# Mutating a minibinder against an orchid B3 domain

The target is a TF-B3 domain-containing protein from the orchid family, Orchidaceae.

Target sequence: MAKASTKRRNRVSTFFKVMLPGFFNELALPPKFTRNLKGKAYTMATIRDPLGRIWNVEIGGRGETLYFGGEGWMNFVKSLDIGLGFFLLFIHKGKSNFHVKVFDLTACEKEYADEEWYGS

Starting design: MDEEEEEVEEIEKEFKEAFKENNKELPRQIKEFKGASSKERKRFIREMEEEFERFGEQLPKLLKGDDSSDVFFADFDFTPDDGDEEE

Structure prediction before any mutation:
Amino acid sequence: MAKASTKRRNRVSTFFKVMLPGFFNELALPPKFTRNLKGKAYTMATIRDPLGRIWNVEIGGRGETLYFGGEGWMNFVKSLDIGLGFFLLFIHKGKSNFHVKVFDLTACEKEYADEEWYGS
Amino acid sequence: MDEEEEEVEEIEKEFKEAFKENNKELPRQIKEFKGASSKERKRFIREMEEEFERFGEQLPKLLKGDDSSDVFFADFDFTPDDGDEEE
């Protein structure tokens, strides 16, 4: 059958996830996205947060579903003060490396100030 | 490099607008969830999952024309609890 799309891309992939109850312990990866991992058996991922920090999180599996999880994931969620109902936009940078943007309940990107100093 | 960043920004903008429009109740639902008994929380979880599933199904339609961006929208990862209410 003729395809409507005339373009095929293996460029940057993105997905979003809303933080539903249970998000603190693990976060399921979209099945459509996991096909982009091309059958690689990753057990760890990196997530670069809005401050540019790198978080190492586990990739676990149950059945055919992959999850971000482990203490790295929980520390990431806690450190970024991610709450119920927020949504995260993941930008896949190849292999198991991701950048993330965090949006709060108002759909505004949550600001993370580098507070090691701030205000003098 | 500009094109990739522009595509992400365009999708982000459309998503934010859609999210605001389709989730206006979310702050109230969160407040009710936090105040709910543990038995009521299961109902709130189901309701939120259903609302976000519906939102996720609509979102690809909103971005249908952006096939060149290589964007995967979230499948809200839930098992349909559609009743097999046949009994």

The starting design is an acidic, 87-residue minibinder that cannot be placed on the target with confidence. All structures and binding effects here are model predictions, and experiments might show otherwise.

## E12I, A74G and D82A

Together these mutations are predicted to boost binding. A defined pose appears, with Ile12 in the binder's first helix resting against target Leu89, Lys101 and Phe103, a largely nonpolar patch that plausibly suits isoleucine better than glutamate. In the binder's loops, the Gly74 backbone hydrogen-bonds to target Lys17, while Ala82 makes no lasting contact. The credit cannot be divided, and all three carry forward in the current lead.

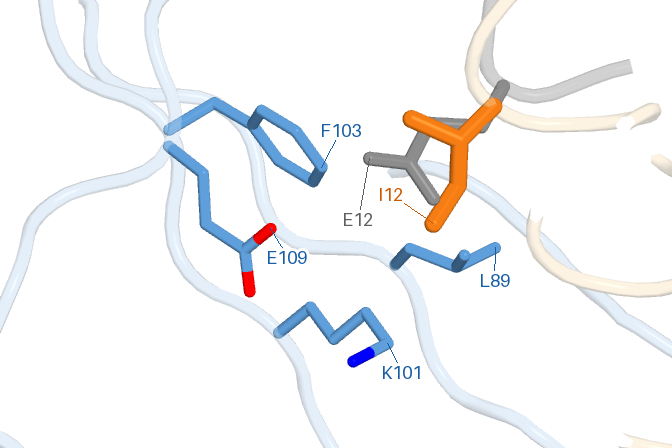
E12I beside target Leu89, Lys101 and Phe103, with the old side chain gray, the new one orange and target residues blue. In every panel, a dashed line is a polar contact in that particular model; some don't hold up in repeat predictions, and the text doesn't count them.

## T79D

Computed binding is essentially unchanged, so the current lead stays. Neither threonine nor aspartate at this loop position holds on to the target, although nearby binder Phe76 trades target Pro31 for Leu20.

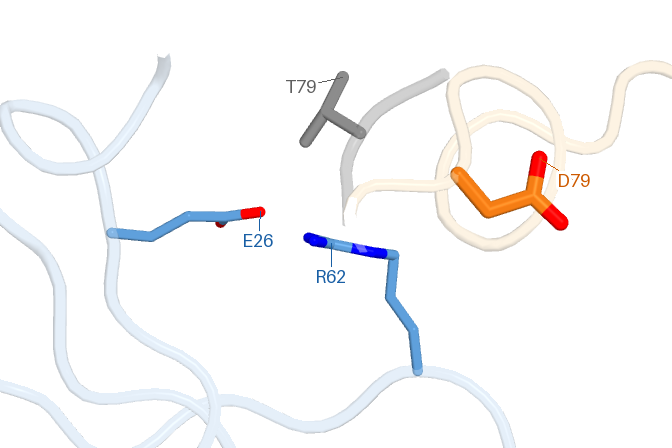
T79D with target Glu26 and Arg62.

## F15Y, I30V and F73Y

The modelled interaction gets much weaker, and the variant is dropped. In the current lead, binder Phe15 meets target Phe16 and Phe87, Ile30 in the second helix meets target Leu84 and Gly85, and Phe73 in the binder's strand meets target Phe16 and Val18. The variant has no reliable pose. Burying two hydroxyls or removing a methyl could each disturb this nonpolar packing.

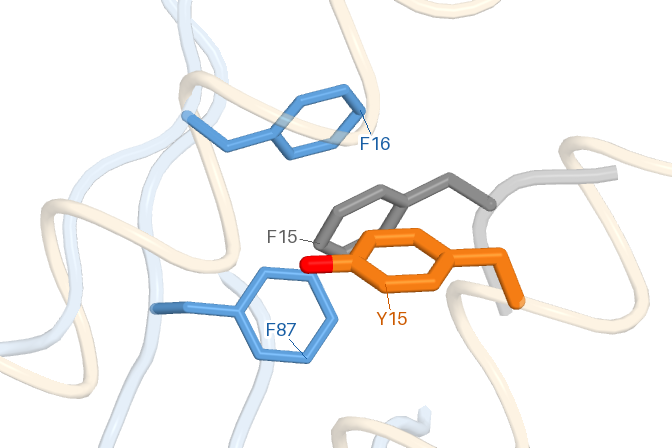
F15Y, overlaid on the earlier pose, with target Phe16 and Phe87.

## F72Y

Predicted binding holds about level, and the mutation is not kept. With either ring, this binder strand residue pairs its backbone with target Thr14 and Phe16 and lies against target Phe15, Pro30, Lys32 and Phe33. There seems to be room for the hydroxyl. Elsewhere, binder Asp75 exchanges its salt bridge with target Lys17 for contact with Pro31.

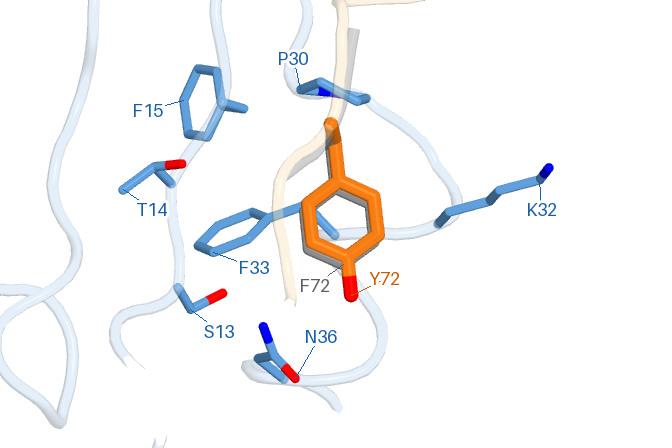
F72Y among target Phe15, Pro30, Lys32 and Phe33.

## I30R

Computed binding goes down sharply, leaving the current lead in place. Binder Ile30 sits against target Leu84 and Gly85, whereas the arginine variant has no dependable pose. A long, charged side chain probably cannot replace that compact hydrophobic contact.

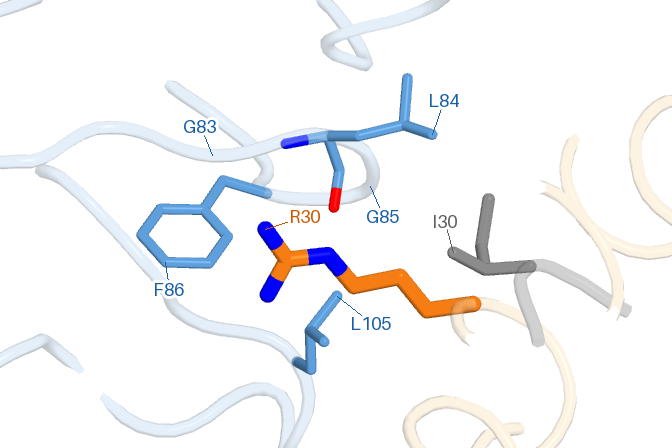
I30R near target Leu84, Gly85 and Leu105.

## M48A, D75E and D77L

This combination is predicted to diminish binding greatly and is discarded. In the current lead, Met48 in the binder's third helix touches target Leu20, loop residue Asp75 forms a salt bridge with target Lys17, and Asp77 hydrogen-bonds to target Thr65 and Tyr67. Alanine has less reach, glutamate moves the charge, and leucine's side chain cannot hydrogen-bond. Any of these could explain why the pose becomes uncertain.

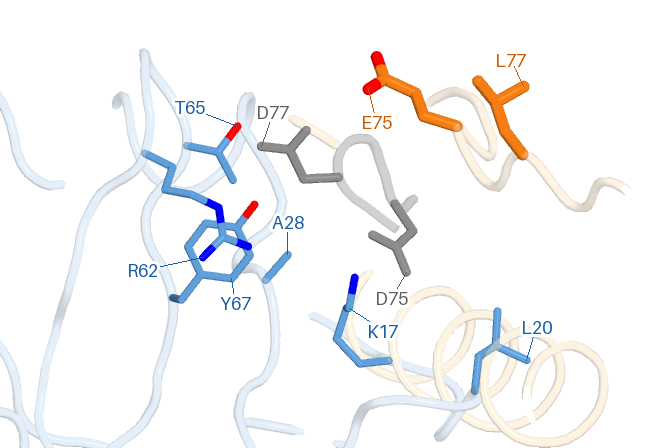
D77L and D75E, overlaid on the earlier pose, with target Lys17, Thr65 and Tyr67.

## E4W, I12W and G74N

The modelled interaction becomes far weaker, so none is retained. No clear pose survives. E4W removes the first-helix charge that pairs with target Lys93, I12W may crowd target Leu89 and Phe103, and G74N may restrict the backbone that bonds to target Lys17. Their separate effects are unknown.

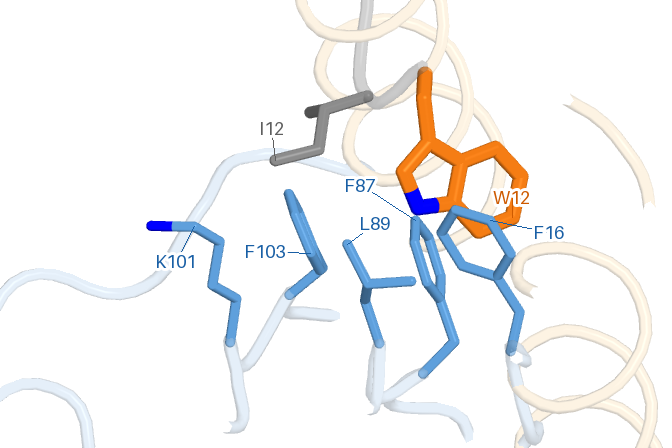
I12W, overlaid on the earlier pose, with target Leu89, Lys101 and Phe103.

## K16Q and F72Y

Computed binding goes up, and this variant becomes the current lead. In the binder's first helix, Gln16 keeps the lysine's contact with target Phe103 and adds a hydrogen bond to the backbone of target Ala107. Binder Tyr72 has the same partners as phenylalanine. Since F72Y alone made little difference, the gain probably comes from the glutamine, whose neutral amide is well suited to bonding with a backbone.

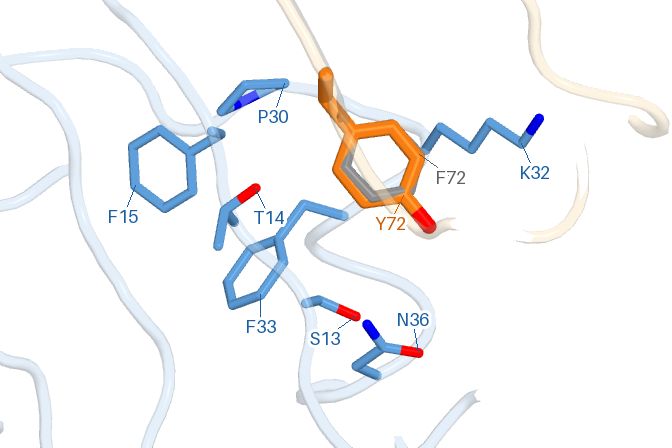
F72Y with target Phe15, Pro30, Lys32 and Asn36.

## F73M

This mutation is predicted to diminish binding and is set aside. Binder Phe73 spans target Phe16 and Val18, but methionine reaches only Phe16, and the pose shifts. The broad, rigid ring appears to cover this surface better than a flexible chain.

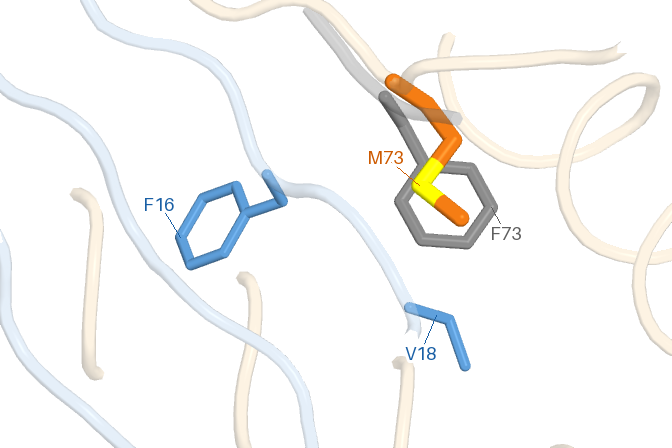
F73M beside target Phe16 and Val18.

## I30L and D77Y

Computed binding drops steeply, and the current lead stands. Binder Leu30 retains target Leu84 and Leu105 but loses Gly85, perhaps because it branches farther from the backbone than isoleucine. Binder Asp77 lies against target Lys32 in the current lead, whereas tyrosine finds no stable partner. The binder also moves, and either mutation could be responsible.

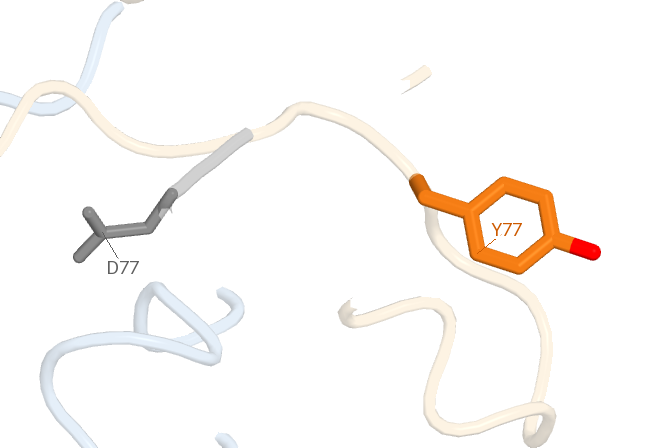
D77Y, with the earlier binder overlaid on the new pose and no target residue near enough to draw.

## D67P

The modelled interaction gets weaker, so the proline is not kept. Neither residue at this binder loop position touches the target consistently, and the contacts do not explain the loss. Proline may constrain the approach to the binder's strand.

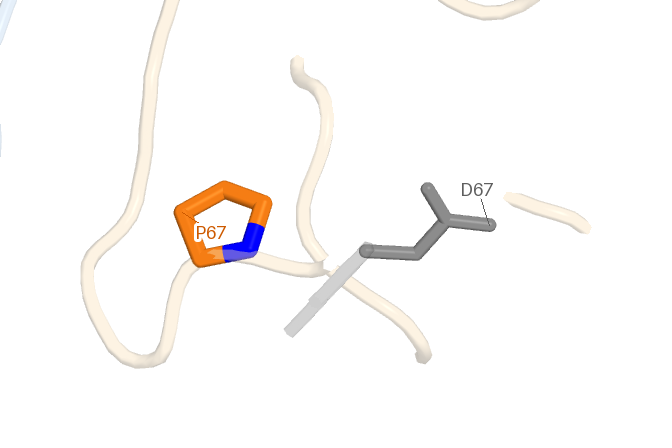
D67P, with the earlier binder overlaid on the new pose and no target residue within drawing range.

## G65P and Y72F

Predicted binding stays about the same, as does the current lead. Binder loop position 65 remains free of lasting target contacts, and Phe72 reproduces the tyrosine's backbone pairing and ring packing. Again the hydroxyl appears optional.

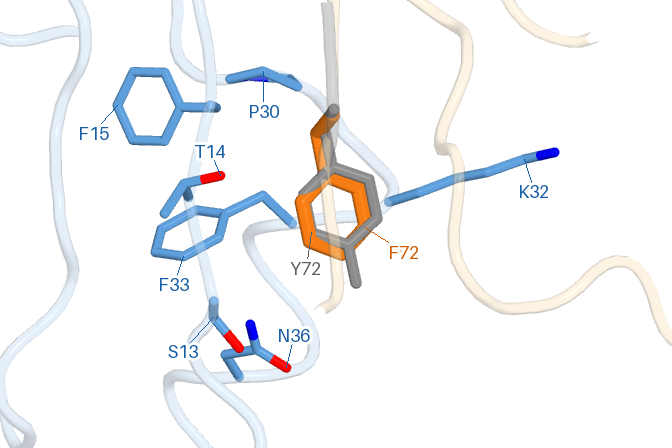
Y72F among target Phe15, Pro30, Lys32 and Phe33.

## F15L

Computed binding goes down a long way, and the binder keeps its phenylalanine. That ring bridges target Phe16 and Phe87, while leucine touches only Phe87. As the pose shifts, binder Ile11 and Val71 also lose target Phe16, although binder Phe55 reaches it. The ring seems to organize a nonpolar cluster that a smaller side chain cannot sustain.

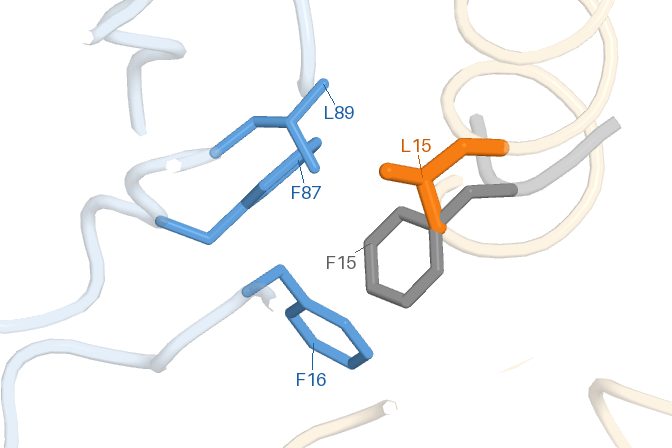
F15L with target Phe16, Phe87 and Leu89.

## E7M, D66K and V71I

These mutations are predicted to diminish binding and go no further. Met7 in the binder's first helix gains contact with target Asn10, loop position 66 stays unengaged, and strand residue Ile71 touches target Phe16 as valine does. The pose moves, but these contacts offer no clear cause. Losing two negative charges near the target's basic N-terminal stretch may contribute.

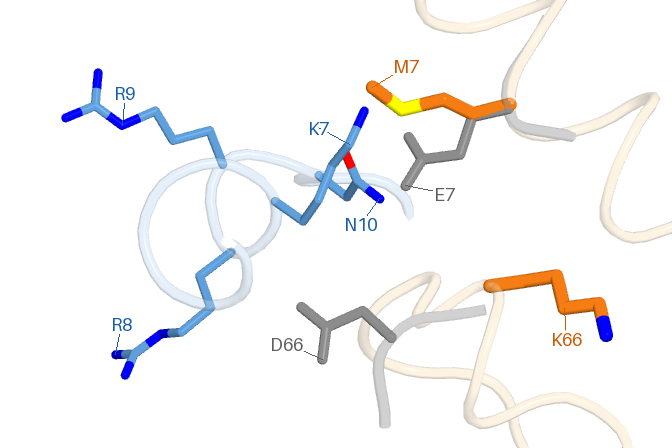
E7M and D66K with target Lys7, Arg8, Arg9 and Asn10.

## F52W and D77N

The modelled interaction gets much weaker, and both mutations are dropped. Phe52 in the binder's third helix contacts target Val18 and Leu20, but the bulkier tryptophan keeps only Val18, and binder Phe19 loses that residue. Binder position 77, now uncharged, moves from target Lys32 to Ala28. Poorer ring fit, lost charge or both may be at work.

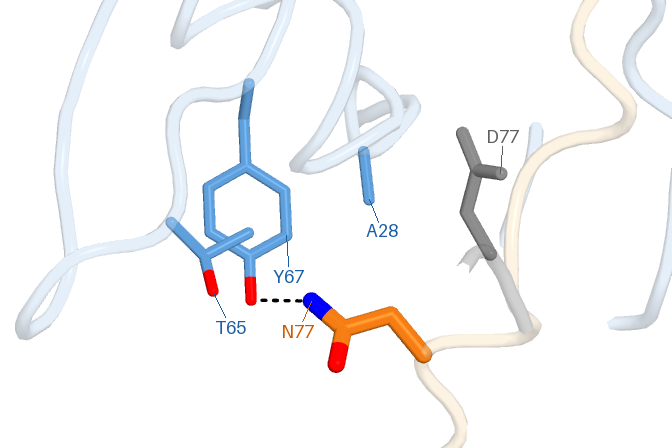
D77N, with the earlier binder overlaid on the new pose, near target Ala28, Thr65 and Tyr67.

## S69V

This mutation is predicted to boost binding greatly and gives a new current lead. Binder Ser69 has no lasting contact, and valine only grazes target Arg11, Val12 and Thr14, which hardly explains the gain. Valine favors strand conformations, so it may steady the binder strand that runs alongside the target. Elsewhere, binder Asp2 gains a salt bridge to target Lys93, Glu5 a hydrogen bond to target His99, and Val8 a contact with target Thr14.

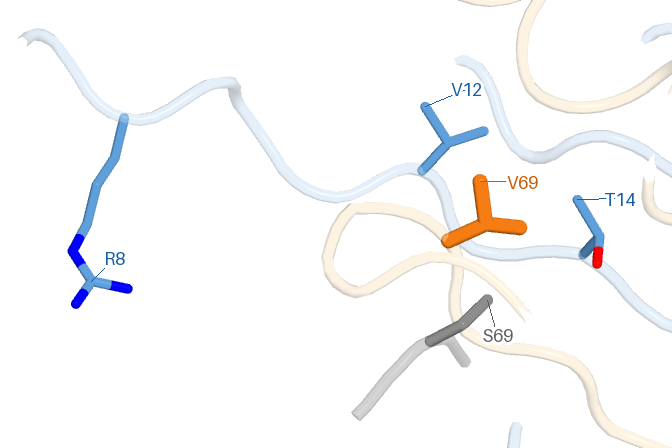
S69V near target Arg8, Val12 and Thr14.

## What the predictions favor

The best design carries E12I, K16Q, S69V, F72Y, A74G and D82A. It has a confidently modelled interface and far stronger predicted binding than the start.

Final design: MDEEEEEVEEIIKEFQEAFKENNKELPRQIKEFKGASSKERKRFIREMEEEFERFGEQLPKLLKGDDSVDVYFGDFDFTPDAGDEEE

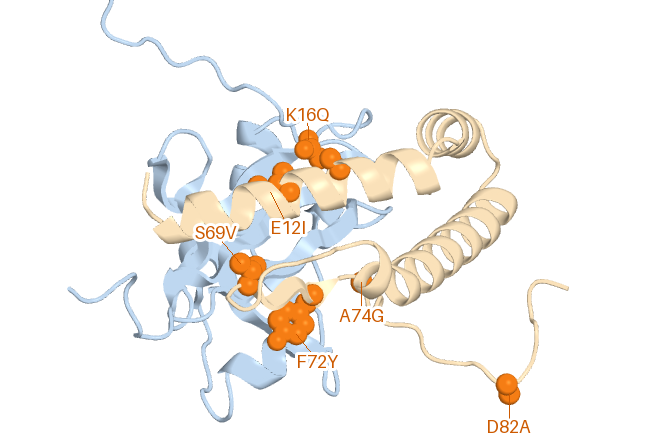
The whole final complex, with the target pale blue, the binder pale orange and side chains that differ from the start as orange spheres.

The predictions favor a binder that pairs a strand with target Val12, Thr14 and Phe16, using the backbone of binder residues 68, 70 and 72. Valine suits binder position 69, and either phenylalanine or tyrosine serves at 72, where tyrosine also hydrogen-bonds to target Asn36 in the final model.

Beside that strand, phenylalanines at binder positions 15, 52 and 73 cover target Phe16, Val18, Leu20 and Phe87. Binder Ile12 fits against target Leu89 and Phe103, and Ile30 against target Leu84 and Gly85. At the rim, the models favor glutamine at binder position 16 and place acidic side chains against target Arg9, Arg11 and Lys93.

The clearest changes to avoid are leucine at binder position 15, methionine at 73, arginine at 30 and proline at 67. Larger rings at 12 and 52, and replacements for Asp77, accompany large predicted losses too, though only in combination with other mutations.